Design review of a minibinder against a Saccharomonospora DIM6/NTAB family protein

Target, a DIM6/NTAB family protein from Saccharomonospora: MRTKSPLDRSTVDPTHFRRTMGRFTSGVTVVTTVDDADIHGMTANGFLSVSLDPPLVLVSLSKTSRMAALLERTGRYGVSILTEHQRPHSRHFAGNPVPGLRPEFDLVDGCAFLRGSMAQIGCDVVDTHDAGDHLLYVGHVKHLDYSDATPLVFFTGDYRALDSDADNVYTH

Starting minibinder: MLIVDLTNVTDEDARDRAIMLVNQLGAFESKDDRLTVKDSPYISEASRNSLADELREDGYDVEIV

The two are predicted to dock like this:
């Protein structure tokens, strides 16, 4: 195991870092956990497919997040990949509650998923890594499914949507 | 402590951008159109100040207290 050296705080400008990382277009997820029958959710775009065999994913969560503290106790998380119509859910679970929104969840094997999401990944936490101001939660996938829908996209700090089969869709 | 005041931000895209940028810094409270990120040993002064400067450049009302 490689011993981590103390990392220099930075010679990289944080704004330049954020702008550079924003070029890597992503979907939007809501990470959930079930704690004593209560469902907790947090909007996140730090989600990565890690391994096919064994089937592993990870989520990257700020050490300040309530979800990071909850996962230490629950050891299990769900990931709901959002559709373009679930922008209100993204706002709500990012910490800005949407009046009148009543999120509904499907429960599968102790994981909760936002109803209507385009993909659901249910995981047991099998490893946790300290990574600067974040924690990485490696999840062993126990459940997954998807539907054909148009995703909510995150690009350069803004929500976007994919175009339909219009003239501005690029071909091979 | 970083405070972003959205009282005069009526555009939904602009509001969502502020929310997502602040969320990248750390956990925040949303109340009365104010987004508040409390000081934390996990949030460096440099990162907080950089975000404040970025938000100000984008026209948001930002205060460091």
């Amino acid at each position: 195991m490689r011993t981590k050296s103390p990392l220099d705080r930075s010679t990289v400008d944080p704004t330049h870092f954020r702008r550079t990382m924003g070029r890597f277009t992503s979907g939007v997820t809501v990470v959930t956990t079930v704690d004593d029958a209560d469902i907790h959710g947090m909007t996140a775009n730090g989600f990565l497919s890690v391994s096919l065999d064994p089937p592993l994913v990870l989520v990257s969560l700020s050490k300040t997040s309530r979800m990071a503290a909850l996962l230490e106790r629950t050891g299990r998380y769900g990931v709901s990949i959002l559709t373009e119509h679930q922008r209100p859910h993204s706002r709500h679970f990012a910490g800005n509650p949407v009046p009148g929104l009543r999120p509904e969840f499907d429960l599968v094997d102790g994981c909760a998923f936002l109803r209507g999401s385009m993909a659901q990944i249910g995981c047991d936490v099998v490893d946790t890594h300290d990574a600067g101001d974040h924690l990485l939660y490696v999840g062993h996938v126990k459940h997954l499914d998807y539907s054909d829908a148009t995703p909510l996209v995150f690009f350069t700090g803004d929500y976007r949507a994919l175009d339909s089969d219009a003239d501005n869709v690029y071909t091979h | 402590m970083l405070i972003v005041d959205l009282t005069n931000v009526t555009d939904e895209d602009a509001r969502d951008r502020a929310i997502m940028l602040v969320n990248q810094l750390g956990a925040f409270e949303s109340k009365d159109d104010r987004l508040t990120v409390k000081d934390s040993p996990y949030i460096s002064e440099a990162s907080r100040n950089s975000l404040a400067d970025e938000l100000r450049e984008d026209g948001y009302d930002v205060e460091i207290v």

All structures and outcomes described here were computed, not measured by experiment.

Mutant 1. Binder serine 47 was mutated to leucine. All told, this mutant was predicted to bind more strongly than the starting design, and it became the incumbent, the basis for further mutation. Like serine, leucine only grazed target Pro14 and Arg18 from helix 2, though it also brushed target Asp133. The benefit may have been indirect, as binder Asn23 gained contacts with target Thr43 and Ala94.

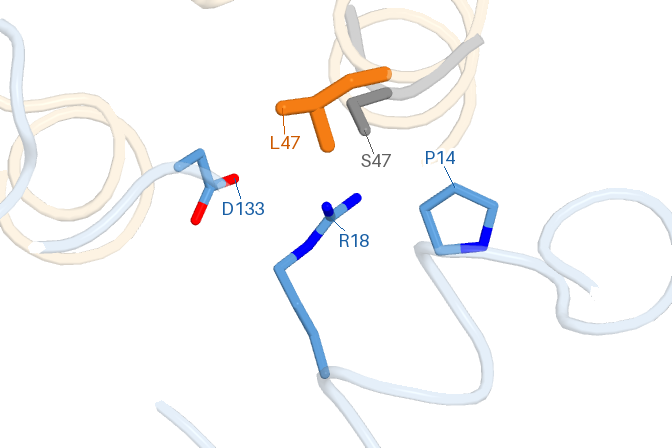
Serine 47 to leucine, with the old side chain gray, the new one orange, and target Pro14, Arg18 and Asp133 blue. Each close-up shows one of several predicted models, with close polar atoms joined by dashes; the text goes by what most predictions agree on, which may be fewer bonds.

Mutant 2. Asparagine 23, in helix 1, was mutated to histidine. As far as predicted binding went, this was beneficial, and it was kept. Histidine preserved the hydrogen bond to the target's Thr43 backbone and the packing against its Ala94, while adding contact with its Met42 and a hydrogen bond to the Ala94 backbone. A ring that both packs and hydrogen bonds probably suited this site.

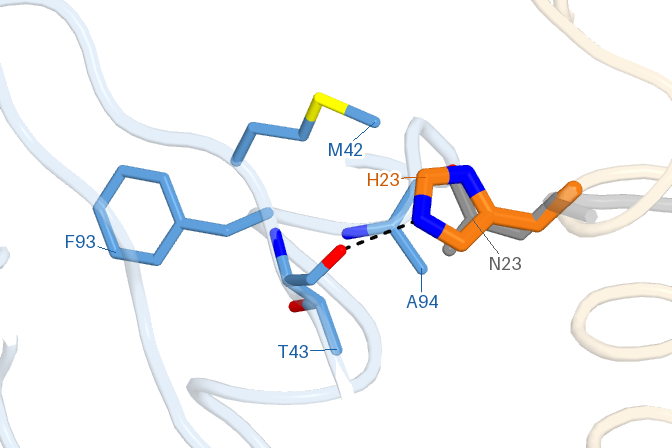
Asparagine 23 to histidine, with target Met42, Thr43, Phe93 and Ala94.

Mutant 3. Phenylalanine 28 went to leucine, alanine 46 to glutamine and leucine 47 to alanine. Modelled binding was better than the incumbent's, and all three were carried forward. Loop residue Leu28 kept target Gly95 but gave up Ala94, while Gln46 took over from Leu47 against target Pro14. Binder Leu51 and Glu54 regained contact with target Arg18 and Arg19, respectively. No single mutation could be credited.

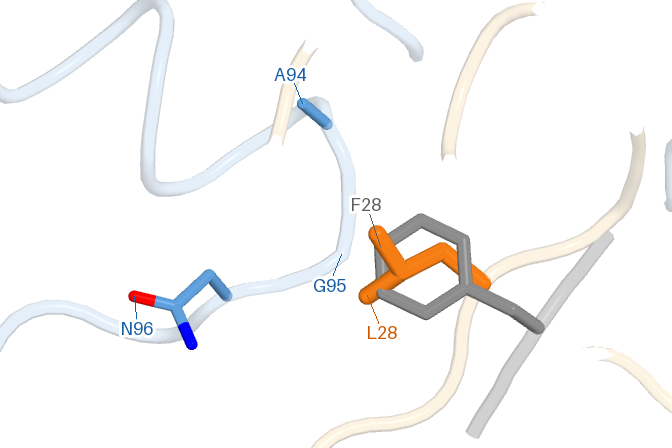
Phenylalanine 28 to leucine, with target Ala94, Gly95 and Asn96.

Mutant 4. Arginine 17 went to phenylalanine, isoleucine 19 to tyrosine and leucine 35 to tyrosine. These were expected to make a far looser binder than the incumbent. No reliable complex emerged. Phenylalanine could not have replaced Arg17's salt bridge to target Asp158, and tyrosine may have been too bulky where Ile19 lay against target Arg91 and Asn96.

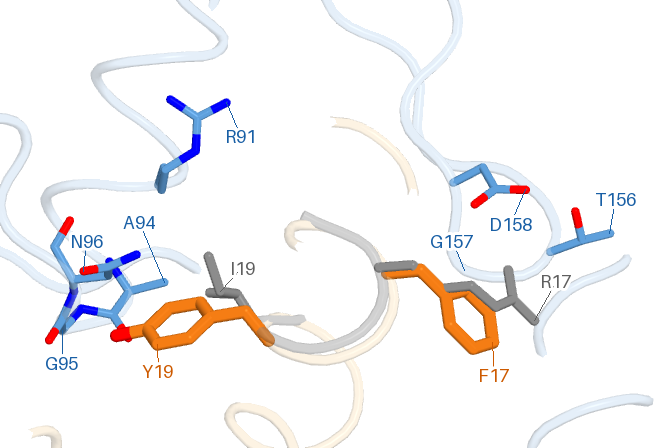
Isoleucine 19 to tyrosine and arginine 17 to phenylalanine, with target residues including Arg91, Asn96, Thr156 and Asp158.

Mutant 5. Glutamate 12 went to tyrosine, leucine 21 to methionine and glutamate 54 to arginine. Overall, the mutant was predicted to bind far more weakly, and its placement was uncertain. Glu12 had paired with target Arg91, and Glu54 with target Arg18 and Arg19, so removing one charge and reversing the other plausibly did the damage.

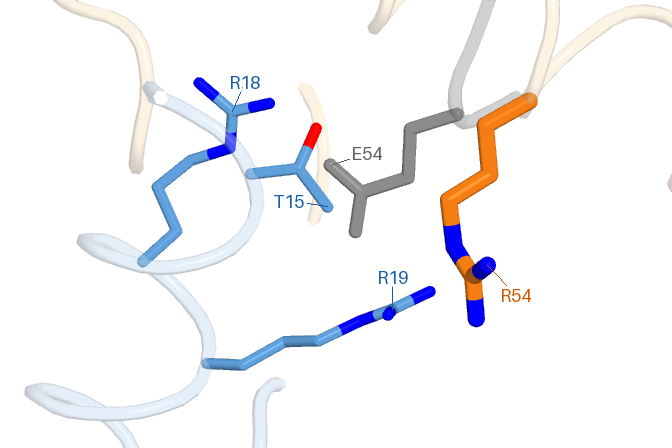
Glutamate 54 to arginine, with target Thr15, Arg18 and Arg19.

Mutant 6. Histidine 23 was returned to asparagine. For computed binding, this was highly detrimental. Asparagine still lay against target Ala94 but lost target Met42 and both hydrogen bonds to the target backbone, supporting the importance of the histidine's contacts.

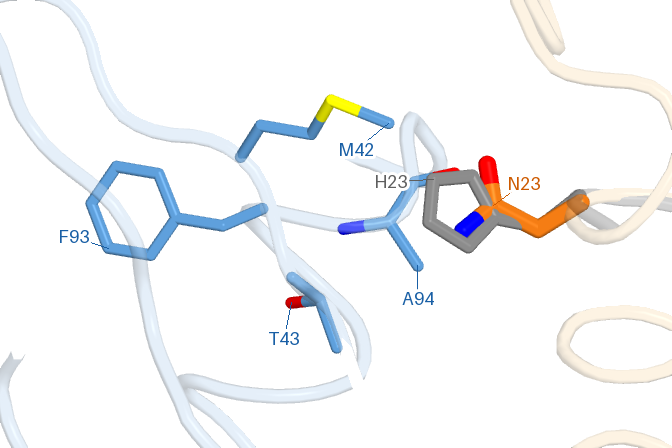
Histidine 23 to asparagine, with target Met42, Thr43, Phe93 and Ala94.

Mutant 7. Histidine 23 was mutated to threonine. Predicted binding was worse than the incumbent's. Threonine also retained only the packing against target Ala94, probably being too short to reach the rest, and binder Met20 lost target Thr43. The contacts did not clearly explain why it cost less than asparagine.

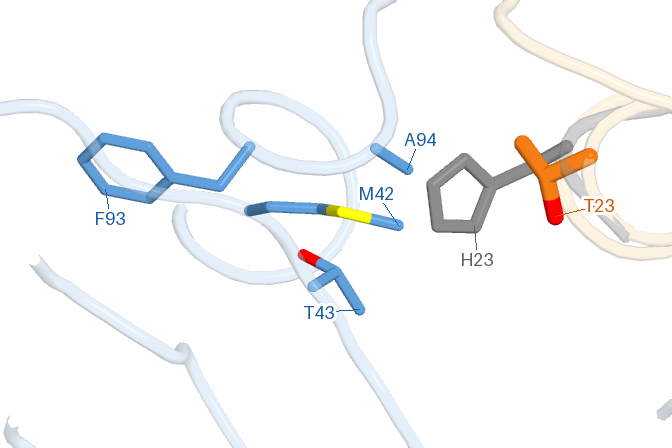
Histidine 23 to threonine, with target Met42, Thr43, Phe93 and Ala94.

Mutant 8. Leucine 21 went to glutamine, and aspartates 33 and 58 to glutamate. Together they were expected to make a tighter binder, which became the incumbent. Position 21 still only skimmed target Arg18, the other two made no lasting target contact, and binder Ser50 lost a hydrogen bond to target Thr15. The contacts left the gain unexplained.

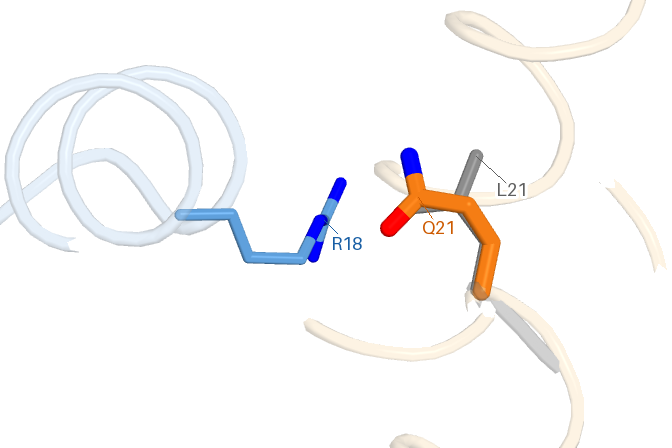
Leucine 21 to glutamine, with target Arg18.

Mutant 9. Glutamine 24, in helix 1, was mutated to methionine. All told, the mutant was predicted to bind about as well as the incumbent, which stayed. Methionine settled against target Phe154, which glutamine had only brushed, but the added hydrophobic contact brought no evident benefit.

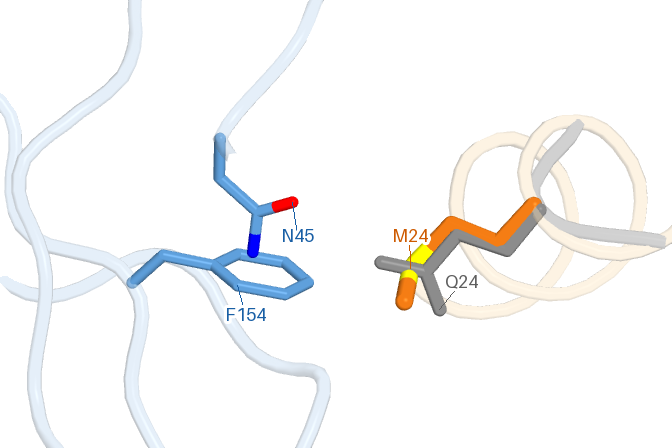
Glutamine 24 to methionine, with target Asn45 and Phe154.

Mutant 10. Histidine 23 went to leucine, and serine 50 and glutamate 54 to tyrosine. As far as modelled binding went, the combination was severely detrimental, with no dependable docking. Leucine lacks histidine's hydrogen-bonding groups, and two bulky rings probably disrupted helix 2's polar contacts with target Thr15, Arg18 and Arg19.

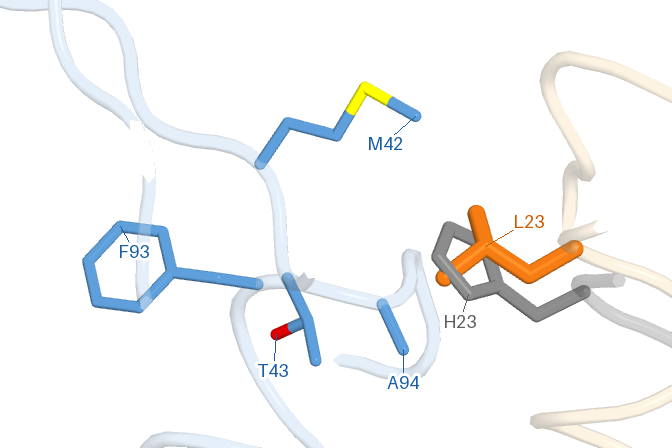
Histidine 23 to leucine, with target Met42, Thr43, Phe93 and Ala94.

Mutant 11. Aspartate 16 went to arginine, tyrosine 42 to glutamate and alanine 47 to isoleucine. Computed binding was far worse than the incumbent's, and the binder could not be placed reliably. Asp16 had bridged target Arg87 and Arg91, which would presumably repel arginine. Removing the Tyr42 ring from target Lys63 and Thr64 may also have contributed.

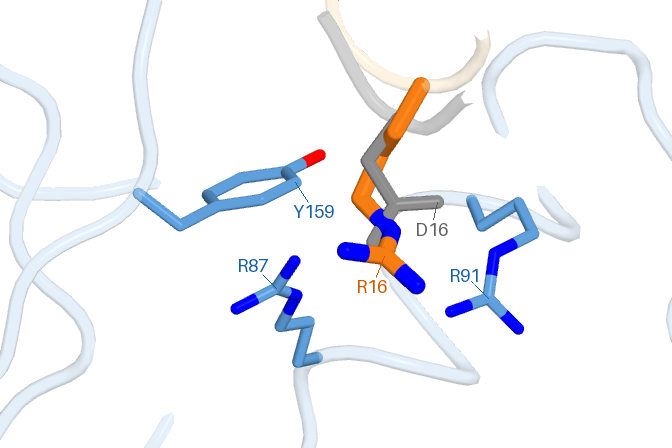
Aspartate 16 to arginine, laid onto the earlier design's pose, with target Arg87, Arg91 and Tyr159.

Mutant 12. Binder aspartate 13, in helix 1, was mutated to asparagine. This was expected to leave binding neither tighter nor looser, and it was not adopted. A salt bridge to target Arg87 became a hydrogen bond, suggesting that a neutral polar partner sufficed here.

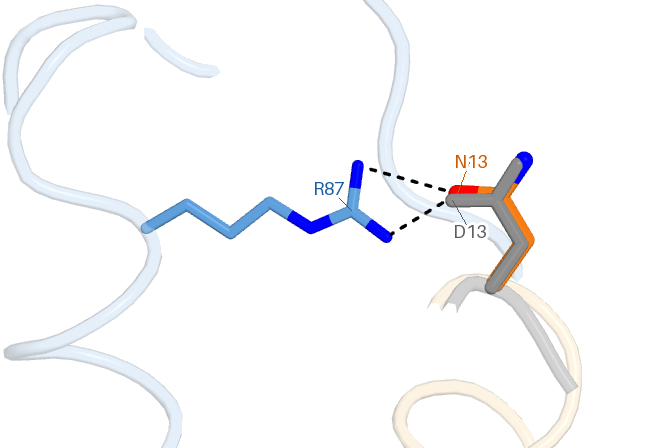
Aspartate 13 to asparagine, with target Arg87.

Mutant 13. Glutamate 29 went to lysine, tyrosine 42 to aspartate and leucine 51 to methionine. Altogether, the mutant was predicted to bind far more weakly. The binder shifted, and none of the new residues held a stable target contact. Tyr42's packing against target Lys63 and Thr64 was gone, as was Leu51's against target Arg18, and either loss could have mattered.

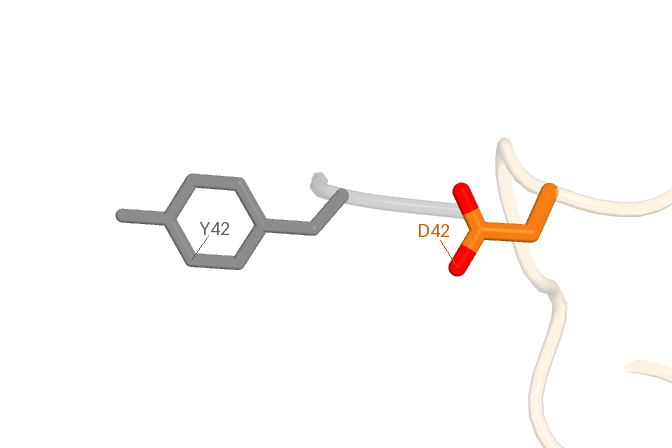
Tyrosine 42 to aspartate, with the old binder laid onto the new pose and no target residue near enough to draw.

Mutant 14. Aspartate 16, in helix 1, was mutated to glutamate. For predicted binding, this was detrimental. Glutamate kept target Arg87 and Tyr159 but lost the salt bridge to target Arg91, which now lay near the like-charged binder Arg15. The longer acid apparently fitted less well between the two target arginines.

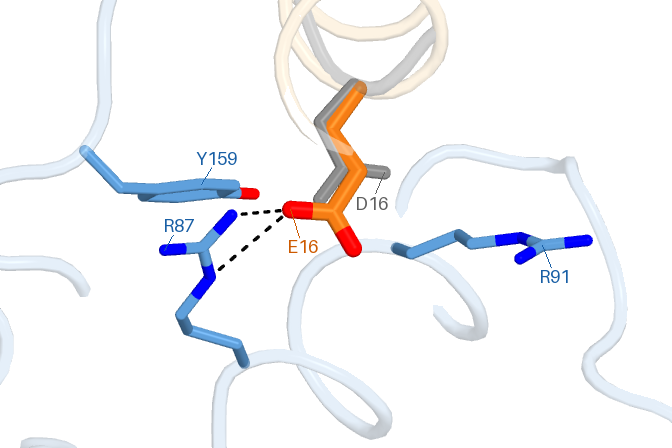
Aspartate 16 to glutamate, with target Arg87, Arg91 and Tyr159.

Mutant 15. Aspartate 16 to glutamate was combined with serine 30 to aspartate and glutamine 46 to glutamate. Modelled binding was far worse than the incumbent's. Glu16 again missed target Arg91, Asp30 in strand 2 lost serine's hydrogen bond to the target's Gly95 backbone, and Glu46 stayed against target Pro14. One or both added mutations seemingly deepened the loss.

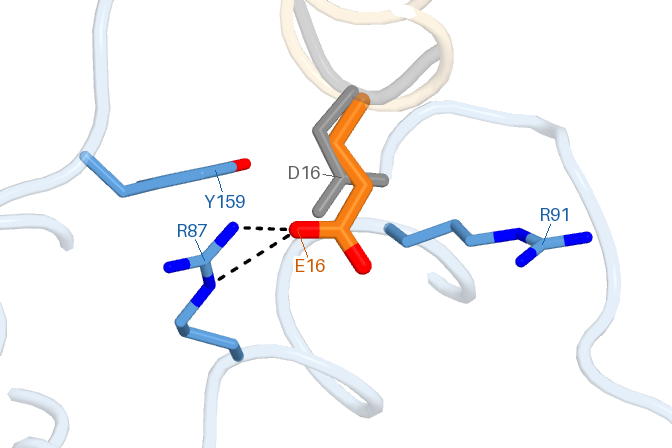
Aspartate 16 to glutamate, with target Arg87, Arg91 and Tyr159.

Mutant 16. Asparagine 49 was mutated to aspartate. The binder was expected to be neither tighter nor looser, and the incumbent stood. Neither side chain engaged the target consistently from this helix 2 position, which probably explained the indifference.

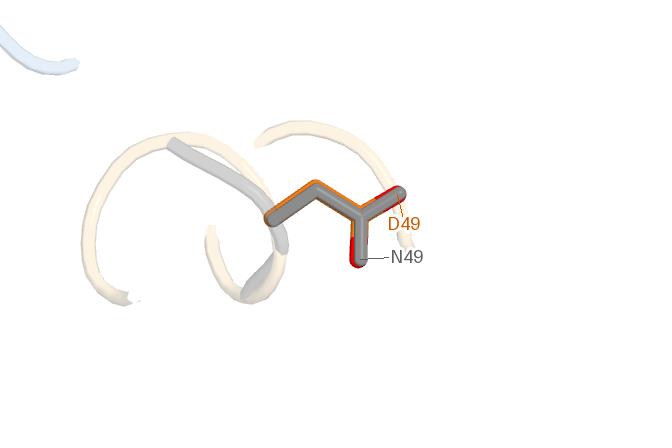
Asparagine 49 to aspartate, with no target residue near enough to draw.

Mutant 17. Histidine 23 went to alanine, alanine 27 to proline and serine 30 to aspartate. All told, the mutant was predicted to bind far more weakly. Ala23 scarcely reached target Ala94, Pro27 traded a backbone hydrogen bond to target Thr64 for packing, and Asp30 kept only a hydrogen bond to target Asn96. All three losses may have contributed.

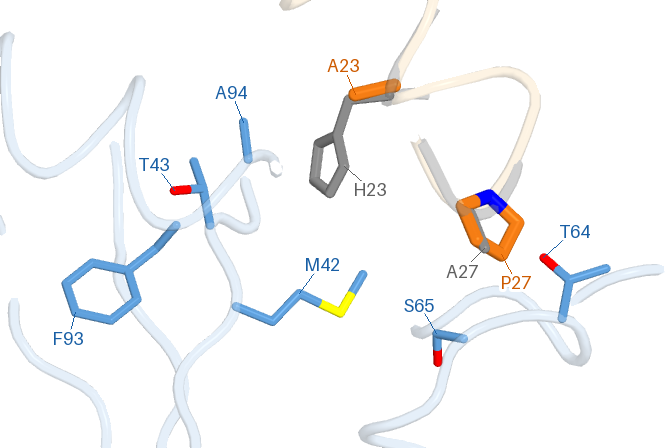
Histidine 23 to alanine and alanine 27 to proline, with target residues including Met42, Thr43, Thr64 and Ala94.

Mutant 18. Aspartate 16 was mutated to tyrosine. As far as computed binding went, this was highly detrimental. The ring rested against target Arg87, Arg91 and Tyr159, but both salt bridges vanished. Packing apparently could not substitute for charge, consistent with glutamate's smaller penalty.

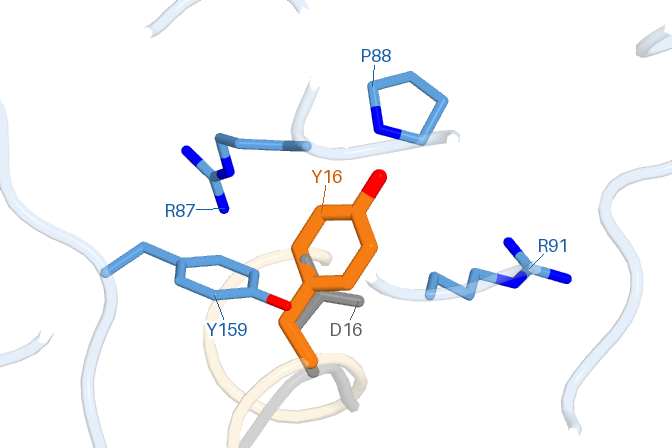
Aspartate 16 to tyrosine, with target Arg87, Pro88, Arg91 and Tyr159.

Mutant 19. Serine 50, in helix 2, was mutated to arginine. Predicted binding was worse than the incumbent's. Arginine stayed against target Pro14 and gained a salt bridge to target Asp13, but gave up the hydrogen bonds to target Thr15 and Arg18, which were probably worth more.

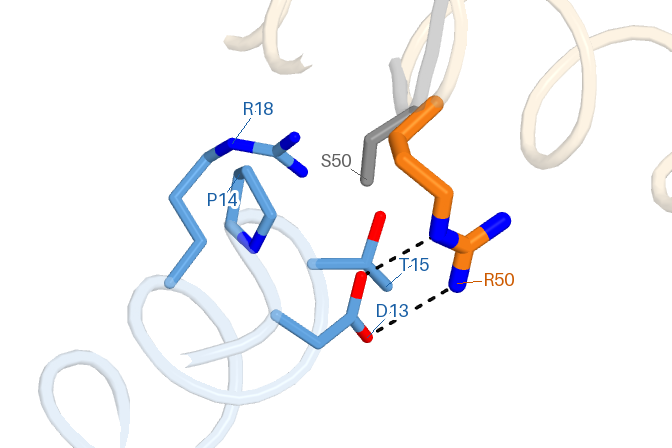
Serine 50 to arginine, with target Asp13, Pro14, Thr15 and Arg18.

The best design was mutant 8, which had a confidently modelled interface and was predicted to bind far better than the start. It differed from the start in having Gln21, His23, Leu28, Glu33, Gln46, Ala47 and Glu58.

Final minibinder: MLIVDLTNVTDEDARDRAIMQVHQLGALESKDERLTVKDSPYISEQARNSLADELREEGYDVEIV

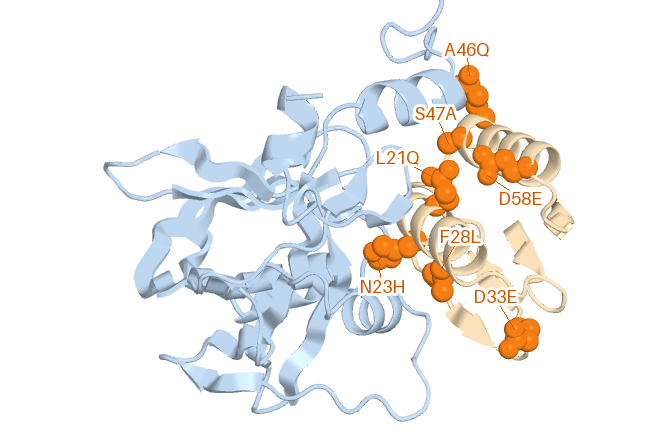
The final complex, with the target pale blue, the binder pale orange and side chains that differ from the start as orange spheres.

On helix 1, the predictions favored histidine at 23, packing against target Met42 and hydrogen bonding to the target's Thr43 and Ala94 backbone, and aspartate at 16, bridging target Arg87 and Arg91. On helix 2, they favored a small hydrogen-bonding serine at 50 beside target Thr15 and Arg18. Combined mutations suggested, less firmly, keeping the binder's acids at 12 and 54, Arg17 opposite target Asp158, Ser30 beside target Gly95, and the packing of binder Ile19, Tyr42 and Leu51. Binder Met20 lay against target Phe154 and Tyr159 but was never varied, while positions 13, 24 and 49 each tolerated the one substitution tried. The predictions argued against shrinking His23, lengthening Asp16 or removing its charge, putting a long side chain at 50, and, more tentatively, pointing positive charges at the target's arginines.